Designing a nanobody against bacterial DNA primase

The target, a bacterial DNA primase sequence: MAHQSHLRPDSARIGTIDFPTVNRAALAALPALLGRWLPDGKKQGHEWVSRNPKRGDRKPGSFSVNLNTGRWADFAEADARGGDVISLAAYLASVTQYEAACELAKMLGLKGGAE

The starting nanobody: EVQLQASGGGLVQAGGSLRLSCAASGRTSDIWFTAWFRQAPGKEREFVTAILWSSGRTSYTDSVKGRFTISRDNAKNTVYLEMNSLKPEDTAVYYCATLDMSSAPTVRYAEGYAYWGQGTQVTVSS

In silico complex, binder last:
């Protein structure tokens, strides 16, 4: 009797990034992420307040990230703002939100971020 | 960890060209960006260019735009820097470095880069 290969369903299909899932996981880890991403910042109430690292020696304390929501803004730069952790990572790295989401998912061990 | 080997430097006359290479080994799946920085004598290390491994998206400092081209060969885990129309002010030690998301994702700032190659000297004579 010939050996028949067993076809498993490919339950590990990876290729779609669910932004809400990535944002929720990133938000849960946000204090640790900001400690690494914005190390000169500190918590003030529900905000992580730091310099904007993309502007070097610009005004101290102009960059703010809400720890409960992931909303962020640079008060010294009118166009620098966003509503979630994916957009924050995309801004900091100067990449698309899709590219940031993929890398965040990989770092957080989420479906779709593993190779 | 990632190991990086930079090579291809040398002496060239103004207006000339050089091609630098940065070969990566080790845990290369962690690489997000590879960048080139340079350091001239008496100056701080400065950003030159970076490339995103997944898409090939590039970023350049203004002084090299149009003259330098970064590229990657993912199969060889190697990044190249083609430097054309070289000027004496391009003289520096050139370093390649890699960034991953577990460190600060600030592509233009050396402090965010976890792994660095040894430098390769580029000297441009007038």
């Amino acid at each position: 009797m010939a050996h028949q290969s067993h076809l498993r369903p490919d339950s590990a299909r990876i290729g779609t990034i669910d932004f809400p899932t990535v944002n929720r996981a990133a938000l849960a880890a946000l204090p640790a992420l900001l400690g690494r991403w914005l190390p000169d910042g500190k918590k003030q109430g529900h905000e992580w307040v730091s310099r904007n690292p993309k502007r070097g020696d610009r005004k101290p304390g102009s960059f703010s990230v809400n720890l409960n929501t992931g909303r962020w803004a640079d008060f010294a730069e009118a166009d620098a703002r966003g509503g979630d952790v994916i957009s924050l990572a995309a801004y900091l790295a100067s990449v698309t939100q899709y590219e940031a989401a993929c890398e965040l998912a990989k770092m957080l061990g989420l479906k779709g971020g593993a190779e | 960890e990632v190991q990086l080997q930079a090579s291809g430097g040398g002496l060239v006359q103004a207006g000339g060209s050089l091609r630098l290479s940065c070969a990566a080994s080790g845990r290369t799946s962690d690489i997000w960006f590879t960048a080139w920085f340079r350091q001239a004598p008496g100056k701080e290390r400065e950003f030159v260019t970076a490339i995103l491994w997944s898409s090939g998206r590039t970023s350049y400092t203004d002084s090299v735009k149009g003259r330098f081209t970064i590229s990657r060969d993912n199969a060889k885990n190697t990044v190249y820097l083609e430097m054309n129309s070289l000027k004496p002010e391009d003289t520096a030690v050139y370093y390649c470095a890699t960034l991953d998301m577990s460190s600060a994702p600030t592509v233009r700032y050396a402090e965010g880069y976890a792994y660095w190659g040894q430098g390769t000297q580029v000297t441009v004579s007038s």

The site is mostly helical. The target's Trp37, Leu92, Ala93, Val95, Leu104 and Met107 offer nonpolar surface, alongside its charged Arg36, Glu99, Glu103 and Lys106 and a loop around Pro53. All three of the nanobody's binding loops, CDR1 to CDR3, reach it.

Every structure and binding change here is computed rather than measured. Numbering runs sequentially along each chain, not by an antibody scheme. Substitutions are always in the binder, and each variant is built from the running best, initially the starting nanobody.

1. Q: Does changing leucine 52 to alanine, serine 102 to leucine and tyrosine 109 to leucine gain or lose affinity? A: It loses predicted affinity. The original residues touch the target's Glu99, Arg36 and Pro53 loop, respectively. The variant cannot be placed confidently, and no single substitution can be blamed.

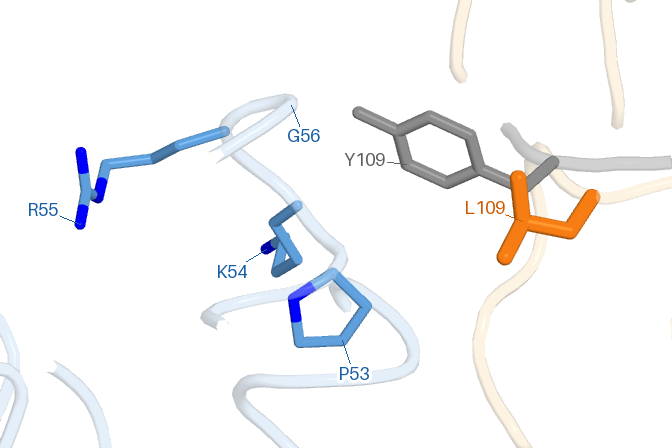
Tyrosine 109 (gray) to leucine (orange), with target Pro53, Lys54, Arg55 and Gly56 in blue. These views use one predicted model apiece and draw its polar contacts as dashes; some don't hold up in repeat predictions, and the text doesn't count them.

2. Q: How do methionine 101 to asparagine, alanine 104 to tyrosine and proline 105 to asparagine change binding? A: They erode predicted binding. All three original CDR3 residues rest against the target's Trp37. No reliable complex emerges, perhaps because polar asparagines cover that aromatic ring poorly.

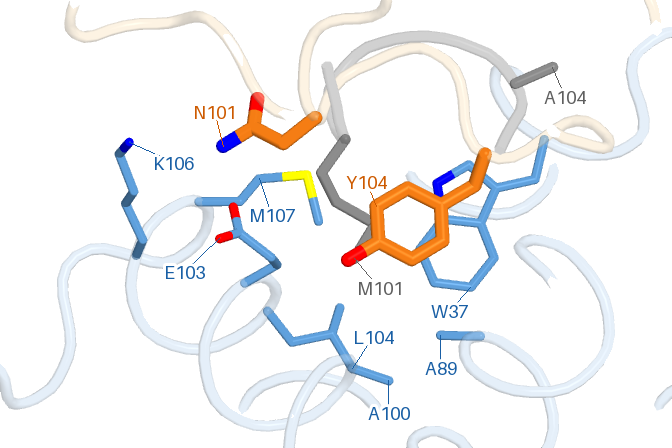
Methionine 101 to asparagine and alanine 104 to tyrosine, near target Trp37, Leu104 and Met107.

3. Q: Is binding preserved, improved or reduced following serine 102 to alanine? A: Preserved, in the prediction, so serine stays. The hydrogen bond to the target's Arg36 comes from the backbone and survives. Alanine adds contact with target Met107, to no evident benefit.

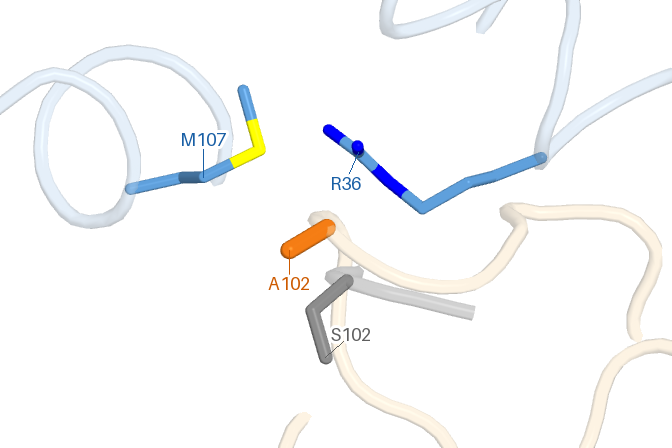
Serine 102 to alanine, beside target Arg36 and Met107.

4. Q: Should proline 105 to glycine be avoided? A: Yes, predicted binding drops. Proline lies against the target's Trp37 and Leu92 and forms a backbone hydrogen bond with its Ala93. With glycine the placement becomes uncertain, plausibly because the ring supplies both nonpolar surface and stiffness.

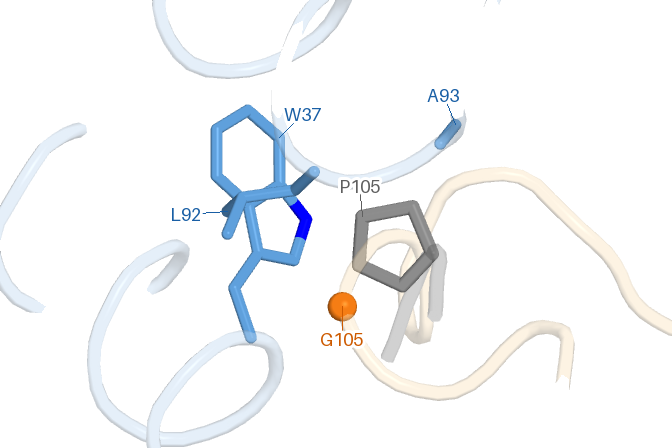
Proline 105 to glycine, with target Trp37, Leu92 and Ala93.

5. Q: Does methionine 101 to proline gain or lose affinity? A: It loses computed affinity. Methionine touches the target's Trp37, Glu103, Leu104 and Met107, while its backbone hydrogen-bonds to Trp37. Proline yields no dependable arrangement, probably because it lacks that reach and constrains the backbone.

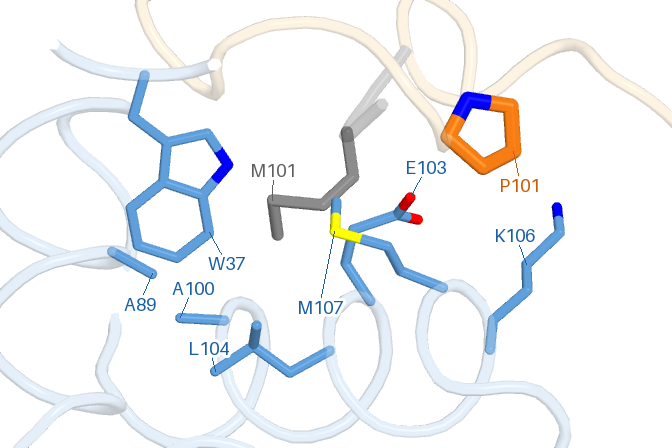
Methionine 101 to proline, among target Trp37, Glu103, Leu104 and Met107.

6. Q: What do leucine 52 to methionine, serine 103 to asparagine and glycine 112 to alanine do to binding? A: They boost predicted binding, and all three enter the running best. As before, position 52 meets the target's Glu99, position 103 grazes its Arg36 and Trp37, and position 112 makes no lasting contact. These contacts neither explain the gain nor single out a substitution.

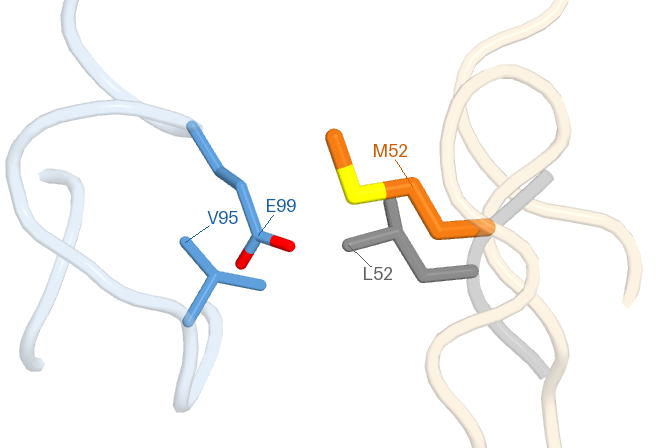
Leucine 52 to methionine, near target Val95 and Glu99.

7. Q: Is binding preserved, improved or reduced following arginine 57 to serine, proline 105 to serine and tyrosine 109 to serine? A: Sharply reduced, by prediction, with no trustworthy placement. Arg57 forms a salt bridge with the target's Glu99 and touches its Val95. Losing that and the proline ring likely matters more than losing Tyr109, which has no consistent contact in the running best.

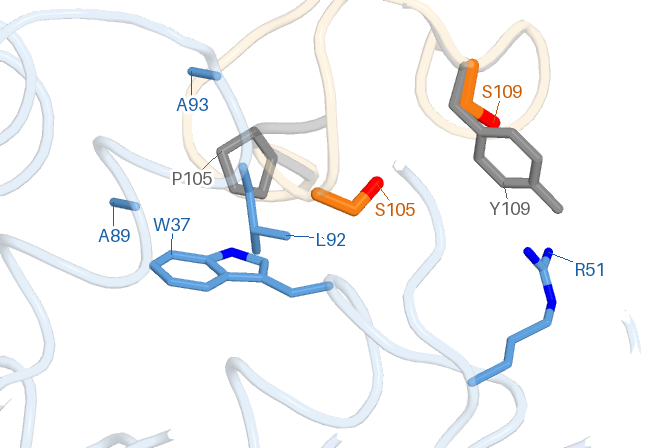
Proline 105 and tyrosine 109 to serine, overlaid on the earlier pose near target Trp37, Arg51, Leu92 and Ala93.

8. Q: Should arginine 57 to leucine be avoided? A: Yes, modelled binding drops steeply, and the binder's position becomes unclear. Leucine might still touch the target's Val95, but cannot form a salt bridge with its Glu99. This suggests that CDR2 needs the positive charge here.

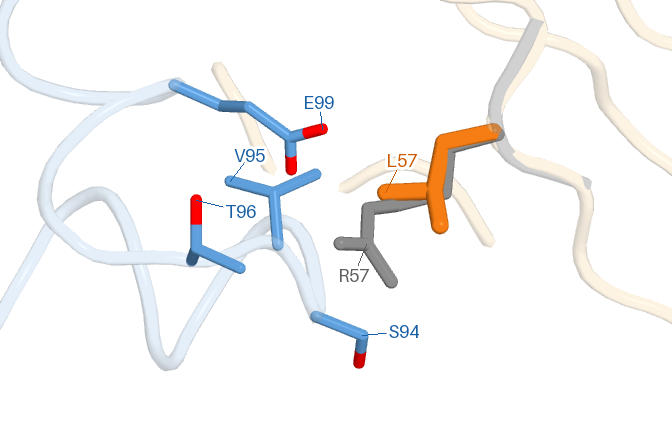
Arginine 57 to leucine, overlaid on the earlier pose near target Val95 and Glu99.

9. Q: Does valine 107 to leucine gain or lose affinity? A: It loses a great deal of predicted affinity. Valine sits against the target's Ala93, whereas leucine gives no convincing complex. Both are nonpolar, so extra length or different branching is the likely problem.

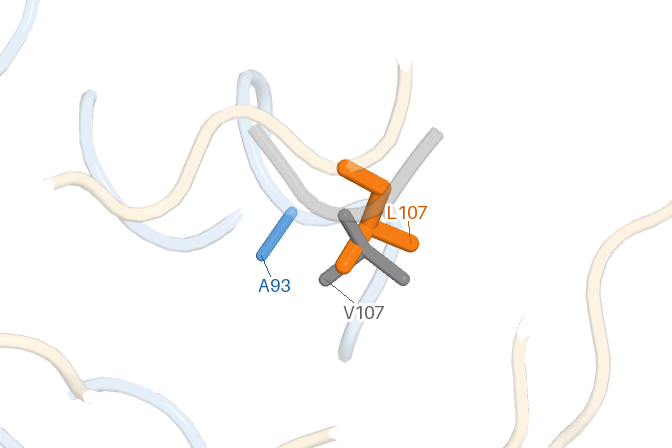
Valine 107 to leucine, beside target Ala93.

10. Q: How does threonine 106 to serine change binding? A: It erodes computed binding. Threonine leans on the target's Pro53 and Leu92, while serine only brushes its Trp37 and Leu92. Both carry a hydroxyl, which points to threonine's methyl group as the useful part.

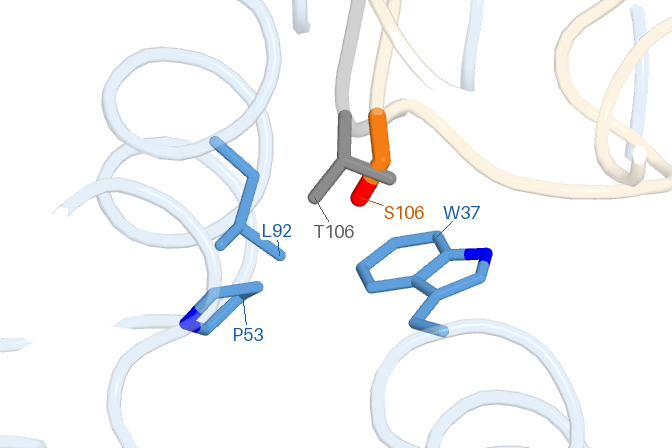
Threonine 106 to serine, with target Trp37, Pro53 and Leu92.

11. Q: Is binding preserved, improved or reduced following tryptophan 32 to phenylalanine? A: Greatly improved, in the prediction, making this the running best. The smaller CDR1 ring keeps the contacts with the target's Ala93, Val95 and Glu103, and the binder's Met101 now also reaches target Ala89. Less bulk may let the surfaces settle together.

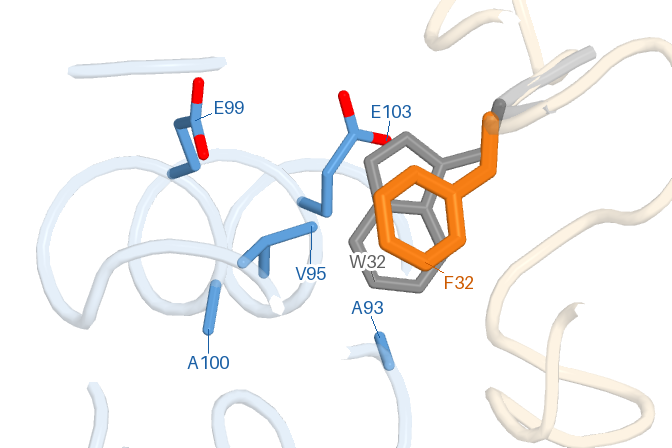
Tryptophan 32 to phenylalanine, near target Ala93, Val95 and Glu103.

12. Q: Should serine 102 to alanine be avoided in this new setting? A: Not necessarily; it is predicted to be neutral, and serine stays. Either residue touches the target's Met107 and bonds to its Arg36 through the backbone, so the hydroxyl seems dispensable.

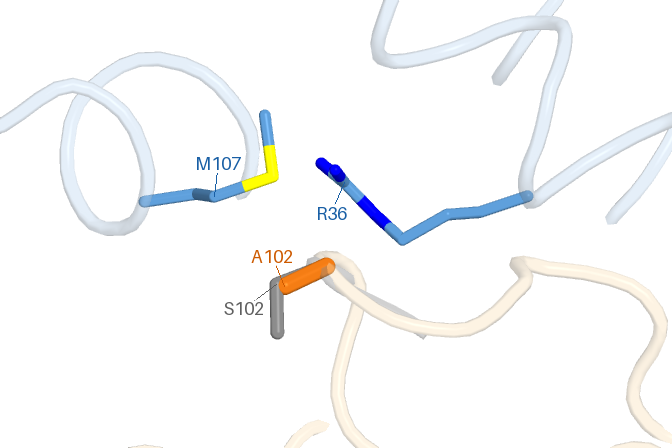
Serine 102 to alanine, with target Arg36 and Met107.

13. Q: Does changing arginine 57 to tryptophan, serine 102 to phenylalanine and valine 107 to phenylalanine gain or lose affinity? A: Predicted affinity falls heavily, with no reliable placement. The charge that pairs with the target's Glu99 disappears, and large rings replace small residues beside its Met107 and Ala93. Lost attraction and crowding could both contribute.

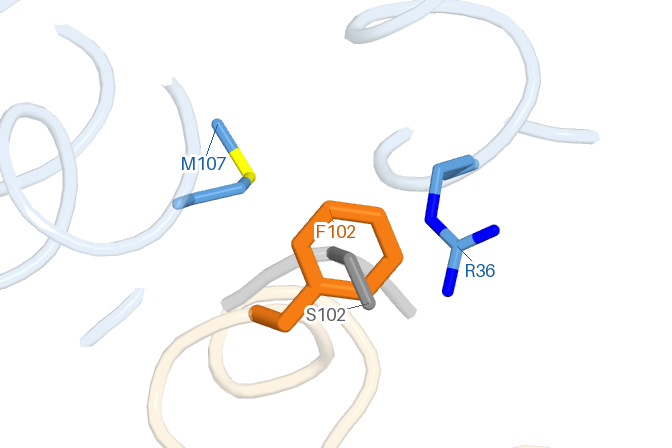
Serine 102 to phenylalanine, near target Arg36 and Met107.

14. Q: How do isoleucine 31 to histidine, phenylalanine 32 to tryptophan and serine 54 to asparagine change binding? A: They severely erode modelled binding. Position 31 loses a glancing contact with the target's Lys106, while positions 32 and 54 keep their partners. Elsewhere, the binder's Met101 loses its hydrogen bond to target Trp37 and its packing against Trp37 and Ala89. That fits a preference for Phe32, though the other substitutions may share the blame.

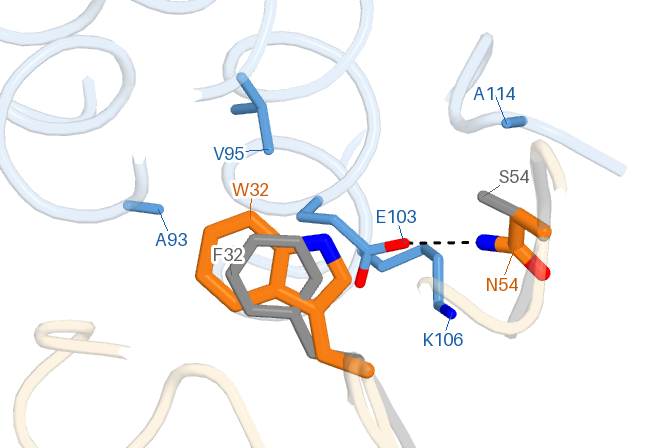
Phenylalanine 32 to tryptophan and serine 54 to asparagine, near target Ala93, Val95 and Glu103.

15. Q: Is binding preserved, improved or reduced following phenylalanine 33 to leucine? A: Predicted binding is greatly reduced. Phenylalanine rests on the target's Val95, and leucine leaves the complex uncertain. The broad, flat ring apparently offers something that nonpolar character alone does not.

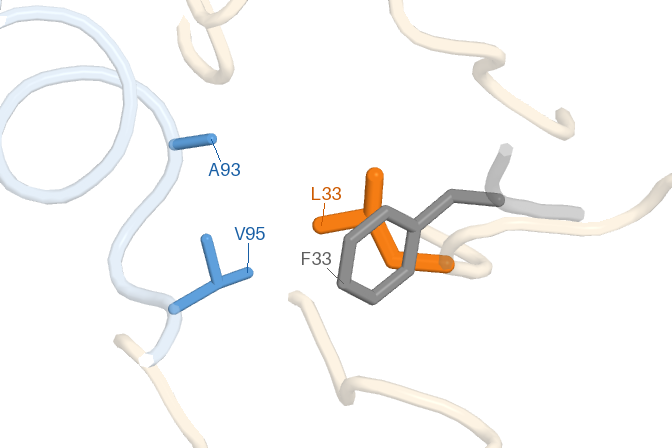
Phenylalanine 33 to leucine, beside target Ala93 and Val95.

16. Q: Should aspartate 100 to threonine be avoided? A: No, it boosts predicted binding and joins the running best. Neither residue touches the target consistently, so contacts offer no explanation. Removing a negative charge next to the binder's Met101 might help indirectly.

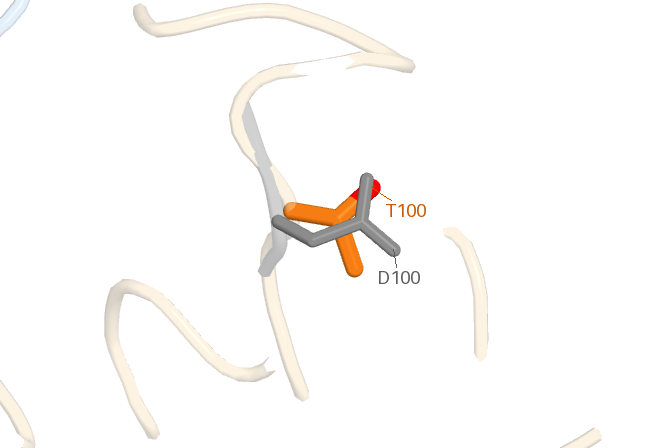
Aspartate 100 to threonine, with no target residue close enough to draw.

17. Q: Does changing serine 29 to tyrosine, arginine 57 to alanine and methionine 101 to tyrosine gain or lose affinity? A: It loses much predicted affinity, and no clear binding arrangement remains. Ser29 bonds to the target's Lys106 through its backbone, as tyrosine could in principle. Likelier causes are the missing salt bridge to target Glu99 and a rigid ring in flexible methionine's place.

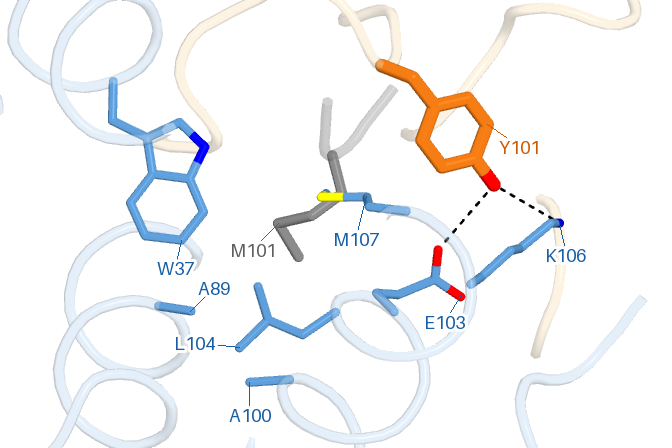
Methionine 101 to tyrosine, among target Trp37, Ala89, Leu104 and Met107.

18. Q: What does serine 102 to glutamine do to binding? A: It leaves predicted binding about as is, so serine stays. Glutamine keeps the backbone bond to the target's Arg36 and the contact with its Met107, and the longer side chain seems to add nothing.

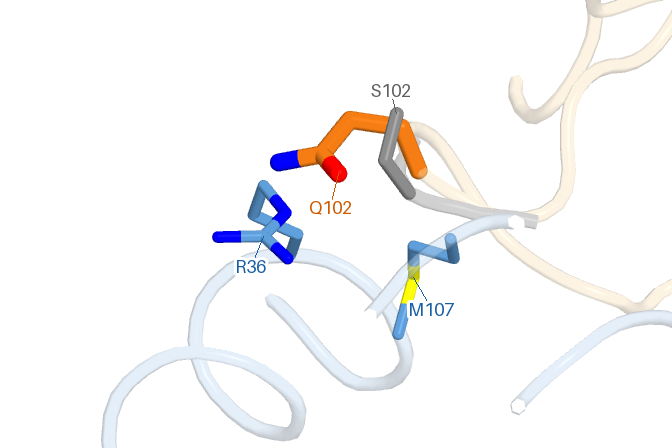
Serine 102 to glutamine, beside target Arg36 and Met107.

The overall best is variant 16, which differs from the start by Phe32, Met52, Thr100, Asn103 and Ala112. It has a confidently modelled interface and is predicted to bind far better than the starting nanobody.

Its sequence: EVQLQASGGGLVQAGGSLRLSCAASGRTSDIFFTAWFRQAPGKEREFVTAIMWSSGRTSYTDSVKGRFTISRDNAKNTVYLEMNSLKPEDTAVYYCATLTMSNAPTVRYAEAYAYWGQGTQVTVSS

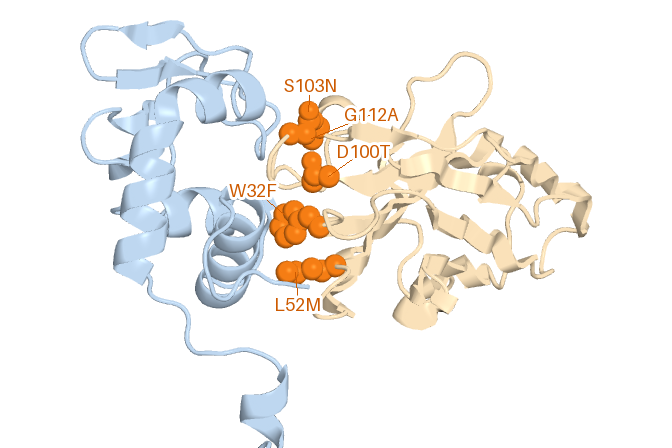
The final complex, with the target pale blue, the binder pale orange and side chains that differ from the start as orange spheres.

For this target, the predictions favor a closely fitted, largely nonpolar CDR3. Flexible Met101 spans the target's Trp37, Ala89, Leu104 and Met107, rigid Pro105 covers its Trp37 and Leu92, and the short, branched Thr106 and Val107 meet its Pro53, Leu92 and Ala93. In CDR1 they favor phenylalanine at both 32 and 33, and in CDR2 a positive Arg57 facing the target's Glu99.

They also prefer threonine to aspartate at binder position 100, while Met52, Asn103 and Ala112 are supported only as a group. Position 102 accepts serine, alanine or glutamine. The changes to avoid, on these predictions, are removing the charge at 57, replacing Met101 or Pro105, trimming Phe33 or Thr106, and enlarging Phe32 or Val107.